# Fitting a minibinder to a transglycosylase SLT domain-containing protein

The surface this binder covers combines helices, loops and a few strand residues, with hydrophobic side chains lying among charged ones. It belongs to a transglycosylase SLT domain-containing protein from Enterobacterales.

Target sequence: MYKTTTAILLCLMISKTSAADCFEQAGRDSNIDPDLLRAIAKVESGLNHLAVGKNPGRGFGIGLMQIDSQNFTHLKKFSITPEMLLDPCLNIYTGAYFLRLAVNRLGYNWDAVGAYNAGFSKSHRQDLRRHQYTSKVRHHYQNIKRK

Starting binder, 89 residues: NDESDSEEAIRLGDEARRKYLEAKKAIAGGTDEAKKAAKKYVLNHPDLFELPKGVLKQLLRVVGLEDLIPEEVWKDDNFRDKIKDILKQ

Backbone model:
């Protein structure tokens, strides 16, 4: 009985390692505001780590940060499979990595956040998609910061 | 067709969730065979050691190998080589 109780408490402590802790860790490691990562995840998945959603265009997204299926061949080179991306922390770290790539290219600004969702194409359609996306992310980001 | 697109997304989601839960059960079982298979997989894909430290740590956790890596190894400047050595044992 006591050993079983101790094991349950340890498992509960481990299961309390939430996506919230991983946003802080991934943000720190990627030099990105963790609240920005949280705002992106809120827009992308509603903070549902099991989300699989159809993306605008020709693919789908997986998990908290909605990692795009277009990246699956690249991620497989590093032994990251689509089902692994349902894990909250791996998903957040992977999303932070892709956002960092956009930030490295465009600067730490809302253009980089827009590129996370809609890429870097200069077309009118993609400009609109980036703007609509960043408006949503900025809204949630501001709400998080008011707390 | 919106209905057929929705069905495709549901099916892909169900398949991914099933595979995810199956992998977690195998890791939670903690069998020597599961760890042996994970080590072989990781060592046969050396490109994964080029991942950023944080991503690599999460990948090793997801495949059930993180408990084999002492925390001080992650702080070592040679952590990638030390991890490879540990996993070869």
């Amino acid at each position: 009985m006591y050993k079983t109780t101790t094991a349950i408490l340890l498992c509960l402590m481990i299961s309390k390692t939430s996506a919230a802790d991983c946003f802080e860790q991934a943000g720190r490691d990627s030099n990105i505001d963790p609240d920005l990562l949280r705002a992106i995840a809120k827009v992308e998945s509603g903070l549902n780590h099991l989300a699989v959603g159809k993306n605008p265009g020709r693919g789908f997204g997986i998990g908290l940060m909605q990692i795009d299926s277009q990246n699956f061949t690249h991620l497989k080179k590093f032994s990251i499979t689509p089902e692994m991306l349902l894990d909250p922390c791996l998903n957040i770290y992977t999303g932070a990595y892709f956002l960092r790539l956009a930030v490295n290219r465009l600067g730490y600004n809302w253009d980089a956040v827009g590129a996370y969702n809609a890429g870097f194409s200069k077309s009118h359609r993609q400009d609109l998609r980036r703007h609509q996306y960043t408006s949503k992310v900025r809204h949630h980001y501001q709400n998080i910061k008011r707390k | 067709n919106d209905e057929s697109d929705s069905e495709e997304a549901i099916r892909l989601g169900d398949e991914a969730r099933r595979k995810y839960l199956e992998a977690k059960k195998a890791i939670a079982g903690g069998t020597d065979e599961a760890k042996k298979a994970a080590k072989k997989y990781v060592l046969n894909h050396p490109d994964l050691f080029e991942l950023p430290k944080g991503v690599l740590k999460q990948l090793l956790r997801v495949v059930g190998l993180e408990d084999l890596i002492p925390e001080e190894v992650w702080k070592d400047d040679n952590f990638r080589d030390k991890i490879k050595d540990i996993l070869k044992q």

None of these binders has been made or assayed, so every structure and outcome is a prediction.

The binder's first helix lies across target Leu50, Phe60, Glu83 and Leu86. Its third helix meets target Phe78, and its fourth runs along target Asp87, Leu90 and Tyr93. Each trial applies swaps to the baseline, meaning the best design so far.

## Trial 1: A16F, Y41V, Q58A, R61D

Binder Ala16 grazes target Glu83 and Leu86, Tyr41 touches target Ser79, Gln58 rests on target Cys89, Leu90 and Tyr93, and Arg61 forms a salt bridge with target Asp87. The variant ranks lower than the start.

Phe16 gains contacts, including target Phe60 and Ile62, but Val41 loses its contact and Ala58 misses target Tyr93. Asp61 replaces the salt bridge with a like charge, a plausible cost.

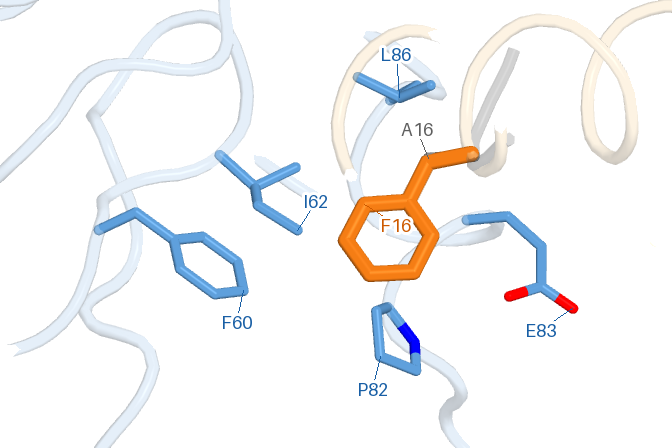
A16F beside target Phe60, Ile62 and Pro82, with the old side chain gray, the new one orange and target residues blue. Here and below, any dashes link polar atoms that lie close in one sampled model; the text follows the consensus of the predictions, so the two can differ.

## Trial 2: A16L

Ala16, in binder helix 1, only brushes target Glu83 and Leu86. Leucine ranks higher and becomes the baseline.

Leu16 settles against target Ile62, Pro82 and Glu83, while binder Leu12 picks up target Val52. The longer hydrophobic side chain probably fills space that alanine leaves empty.

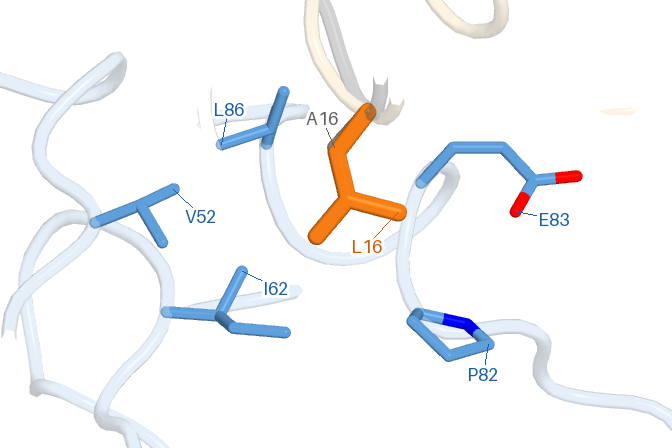
A16L near target Ile62, Pro82 and Glu83.

## Trial 3: L21F, Y41I, E50D, V55L

Binder Leu21 and Glu50 have no lasting target contact, Tyr41 hydrogen-bonds to the backbone of target Ser79, and Val55 touches target Tyr93. Together the swaps rank higher, and all four carry forward.

Phe21 meets target Leu50, and Leu55 spans target Tyr93 and Tyr97. Ile41 gives up the hydrogen bond, and Asp50 stays off the interface. Extra hydrophobic burial may explain the gain, though no single swap can be credited.

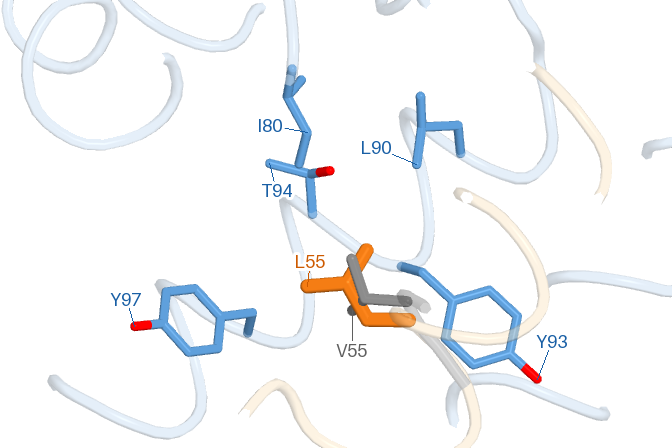
V55L beside target Tyr93 and Tyr97.

## Trial 4: D5N

Near the binder's N-terminus, Asp5 lies against target Lys54. The ranking hardly moves, so the baseline stays.

Asn5 keeps that contact, suggesting that the negative charge contributes little.

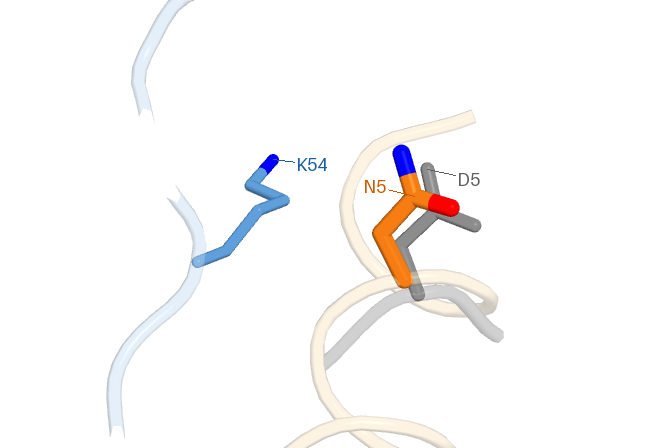
D5N next to target Lys54.

## Trial 5: D5Q, R17E, I41A, L51Y

Binder Arg17 touches target Leu50 and Leu86 and hydrogen-bonds to the former's backbone. Asp5 meets target Lys54, Ile41 skims target Ser79, and loop residue Leu51 rests on target Phe78. This combination ranks lower.

Gln5 and Ala41 change little, and Tyr51 adds target Tyr97. Glu17 loses the hydrogen bond and target Leu86, while binder Tyr20 and Phe21 leave target Leu50. Loosening along helix 1 may outweigh the added contact.

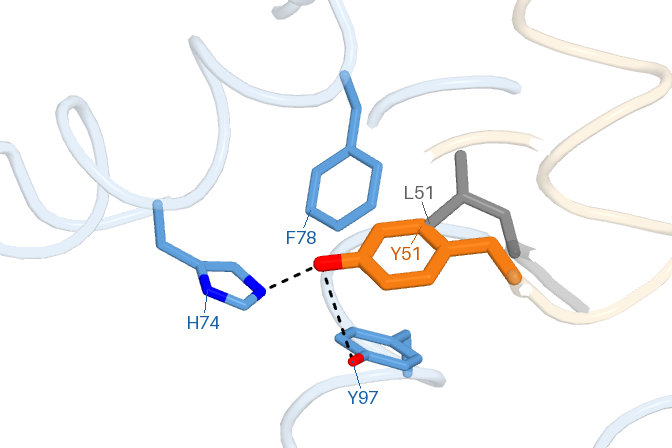
L51Y near target Phe78 and Tyr97.

## Trial 6: L16F, R17G, D47E, L55H

Binder Leu16 covers the patch around target Ile62, Arg17 holds target Leu50, Asp47 touches target Phe78, and Leu55 spans target Tyr93 and Tyr97. The result ranks lower than the baseline.

Phe16 adds target Phe60, Glu47 adds target Lys77, and His55 hydrogen-bonds to target Thr94. Gly17, however, gives up nearly all of arginine's contacts. Glycine also tends to destabilize helices, making it a reasonable suspect.

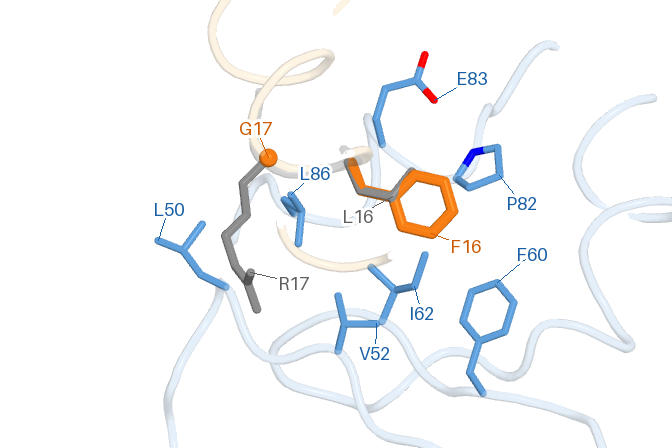
L16F and R17G near target Leu50, Phe60, Ile62 and Leu86.

## Trial 7: D47A

Asp47, in binder helix 3, leans on target Phe78. Alanine ranks about level and is not kept.

Ala47 touches the same ring, so the carboxylate appears dispensable.

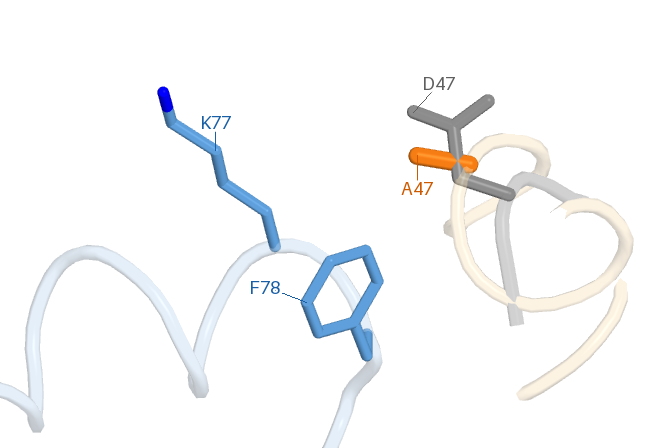
D47A beside target Lys77 and Phe78.

## Trial 8: L16F, H45S, D47E, L55V

Binder loop residue His45 touches target Lys77 and Ser79. Leu16 sits by target Ile62, Asp47 by target Phe78, and Leu55 by target Tyr93 and Tyr97. With these swaps, the design ranks lower.

Ser45 hydrogen-bonds to target Ser79 but leaves Lys77, Glu47 keeps its contact, and Val55 falls short of target Tyr97. That lost packing may matter. Phe16 again reaches target Phe60, yet every variant carrying it ranks lower, so it could be too bulky, although it is never tried alone.

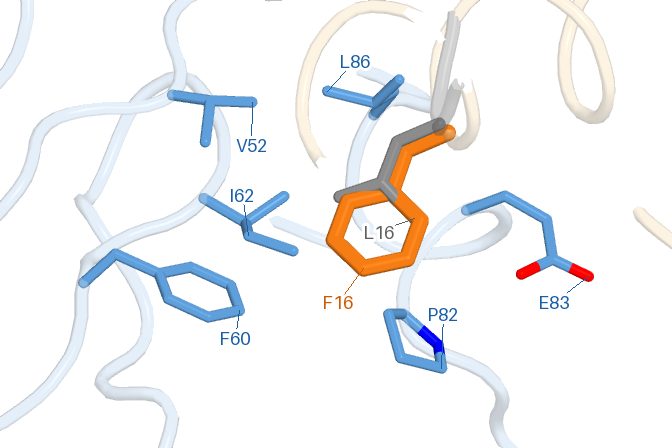
L16F among target Phe60, Ile62, Pro82 and Glu83.

## Trial 9: F21M

Phe21, in binder helix 1, touches target Leu50. Methionine leaves the ranking essentially unchanged, and phenylalanine stays.

Met21 makes no consistent contact, which suggests that this one is peripheral.

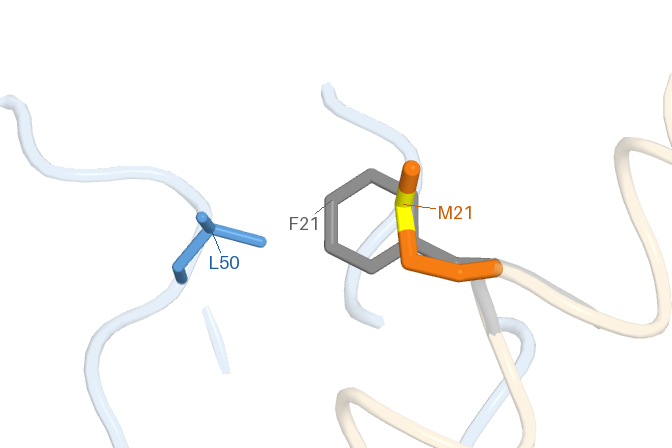
F21M near target Leu50.

## Trial 10: D5E, D47E, L48F, R61N

Binder Asp5 meets target Lys54, Asp47 and Leu48 share target Phe78, and Arg61 pairs with target Asp87. The set ranks lower.

Glu5 gains a salt bridge to target Lys54 and Glu47 holds its contact, but Phe48 only skims the surface and Asn61 disengages. Salt bridges may not be interchangeable: one near the binder's tip seems a poor substitute for one beside helix 4's hydrophobic contacts.

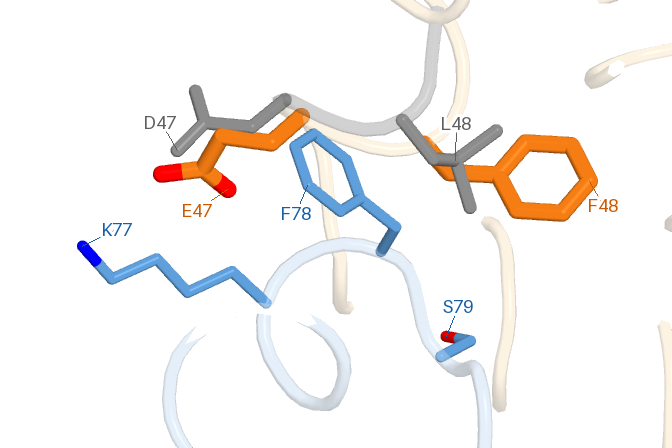
L48F and D47E beside target Lys77, Phe78 and Ser79.

## Trial 11: D5Q, G13I, Y20K, L48F

Binder Tyr20 stretches across target Leu50, Leu86 and Asp87. Asp5 touches target Lys54, Gly13 grazes target Val52, and Leu48 meets target Phe78. This variant ranks far lower.

Ile13 now presses on target Val52 and Phe48 retains its partner, but Gln5 detaches and Lys20 scarcely reaches target Asp87. Binder Arg17 also loses its hydrogen bond. A flexible, charged lysine probably cannot replace a broad ring over two leucines.

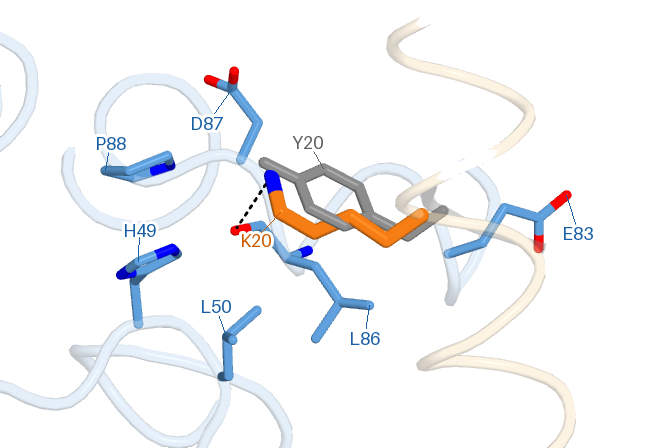
Y20K near target Leu50, Leu86 and Asp87.

## Trial 12: D5W, D47W, G54L, L59F

In binder helix 4, Gly54 brushes target Asp29 and Tyr93, and Leu59 rests on target Ile80. Binder Asp5 and Asp47 touch target Lys54 and Phe78, respectively. The design ranks far lower.

The prediction cannot place this binder reliably, so contacts offer no explanation. All four swaps add bulk, which makes crowding one possibility.

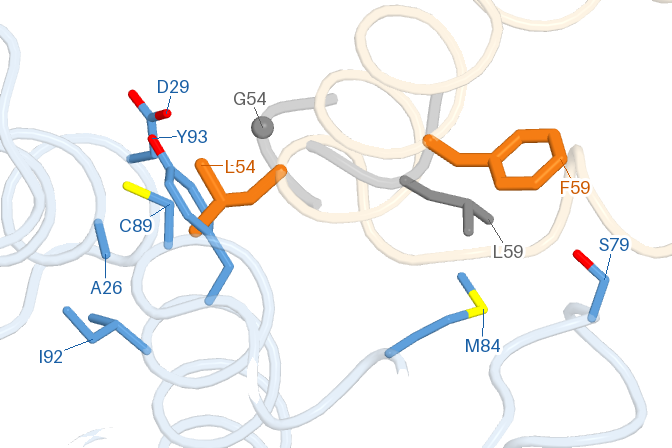
L59F and G54L laid onto the baseline's pose, near target Asp29, Met84 and Tyr93.

## Trial 13: R17K, H45F, L51I, L59I

Binder Arg17 holds target Leu50 and Leu86, His45 meets target Lys77 and Ser79, Leu51 touches target Phe78, and Leu59 touches target Ile80. The outcome is roughly a tie, leaving the baseline in place.

Both isoleucines preserve their contacts, and Phe45 adds target Lys76. Lys17 keeps only target Leu86. Unless another swap compensates, a long, positive side chain may matter more here than arginine's hydrogen bond.

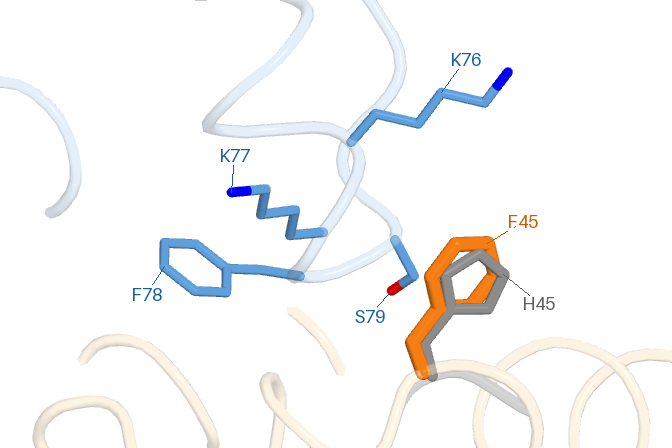
H45F beside target Lys76, Lys77 and Ser79.

## Trial 14: G13A, R17I, L48V, G54A

Binder Gly13 lightly touches target Val52, as Gly54 does target Asp29 and Tyr93. Arg17 engages target Leu50 and Leu86, and Leu48 meets target Phe78. These swaps rank lower.

Both alanines firm up their contacts, and Val48 keeps its own. Ile17 retains only target Leu86, just as lysine does, so the contacts don't clearly explain the drop. Lost charge, or β-branched residues within helices, could contribute.

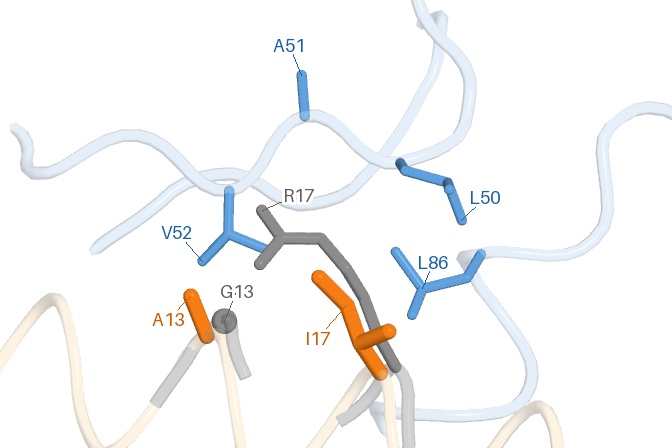
R17I and G13A near target Leu50, Val52 and Leu86.

## Trial 15: H45Y, L48Y, P52V, L55E

Binder His45 and Leu48 cover target Lys77 through Ser79, while Pro52 and Leu55 share target Tyr97. Against the baseline, the variant ranks far lower.

The binder docks differently, with Tyr45 on target Phe72 and Pro82, and Tyr48 hydrogen-bonded to target Glu83. Val52 and Glu55 lose contact. Placing a carboxylate against the target's tyrosines may help disfavor the original arrangement.

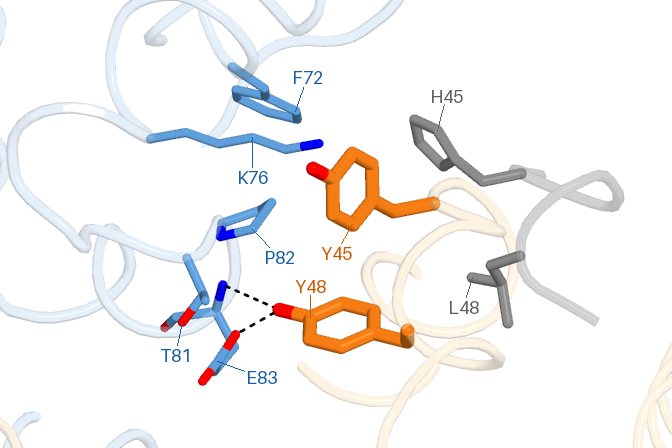
L48Y and H45Y near target Phe72, Pro82 and Glu83, with the old binder laid onto the new pose.

## Trial 16: A9Y, Y20L, H45M, Q58V

Binder Ala9 skims target Val52 and Lys54, and Tyr20 spans target Leu50, Leu86 and Asp87. His45 touches target Lys77 and Ser79, and Gln58 sits around target Leu90. This design ranks far lower.

Tyr9 reaches target Lys54 and Phe60, Val58 keeps its contacts, and Met45 loosens. Leu20 retains only target Leu86. The Arg61 salt bridge disappears as binder Lys24 pairs with target Asp87 instead. Losing Tyr20 again seems to unsettle other contacts.

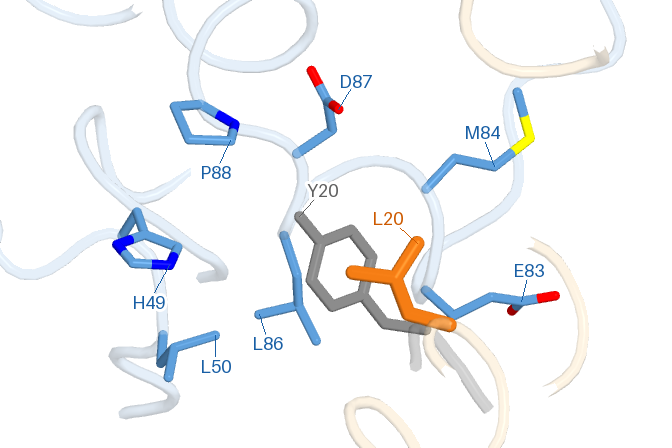
Y20L near target Leu50, Leu86 and Asp87.

## What this target wants from a binder

The best design comes from trial 3. It carries A16L, L21F, Y41I, E50D and V55L, ranks far higher than the start, and has a confidently predicted interface.

Final sequence: NDESDSEEAIRLGDELRRKYFEAKKAIAGGTDEAKKAAKKIVLNHPDLFDLPKGLLKQLLRVVGLEDLIPEEVWKDDNFRDKIKDILKQ

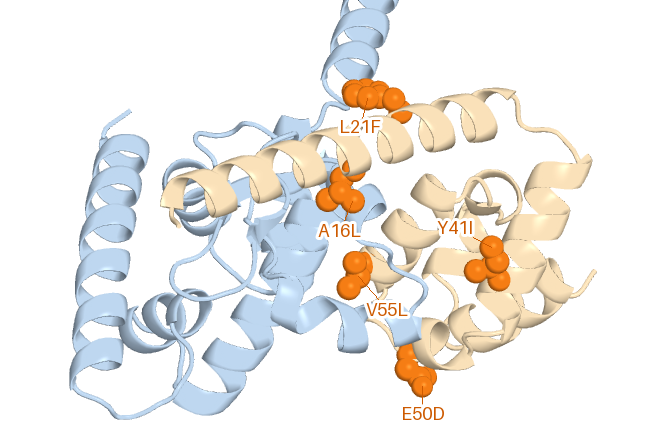
The final complex, with the target pale blue, the binder pale orange and side chains that differ from the start as orange spheres.

On binder helix 1, the predictions favor leucine at 16 against target Ile62 and Pro82, the only gain traced to a single swap. Combined swaps point to tyrosine at 20 over target Leu50 and Leu86, with arginine or lysine at 17.

Farther along the binder, they favor medium-sized aliphatic side chains: Leu48 and Leu51 on target Phe78, Leu55 across target Tyr93 and Tyr97, and Leu59 on target Ile80. Isoleucine appears acceptable at 51 and 59. Arg61 paired with target Asp87 looks worth keeping, whereas binder positions 5, 21 and 47 each tolerate the single swap tried.

The cautions all rest on combined swaps. The predictions lean against phenylalanine at 16, aromatics at 48, an acid at 17 or 55, replacing Tyr20 or Arg61, and adding bulk at 54 and 59 together.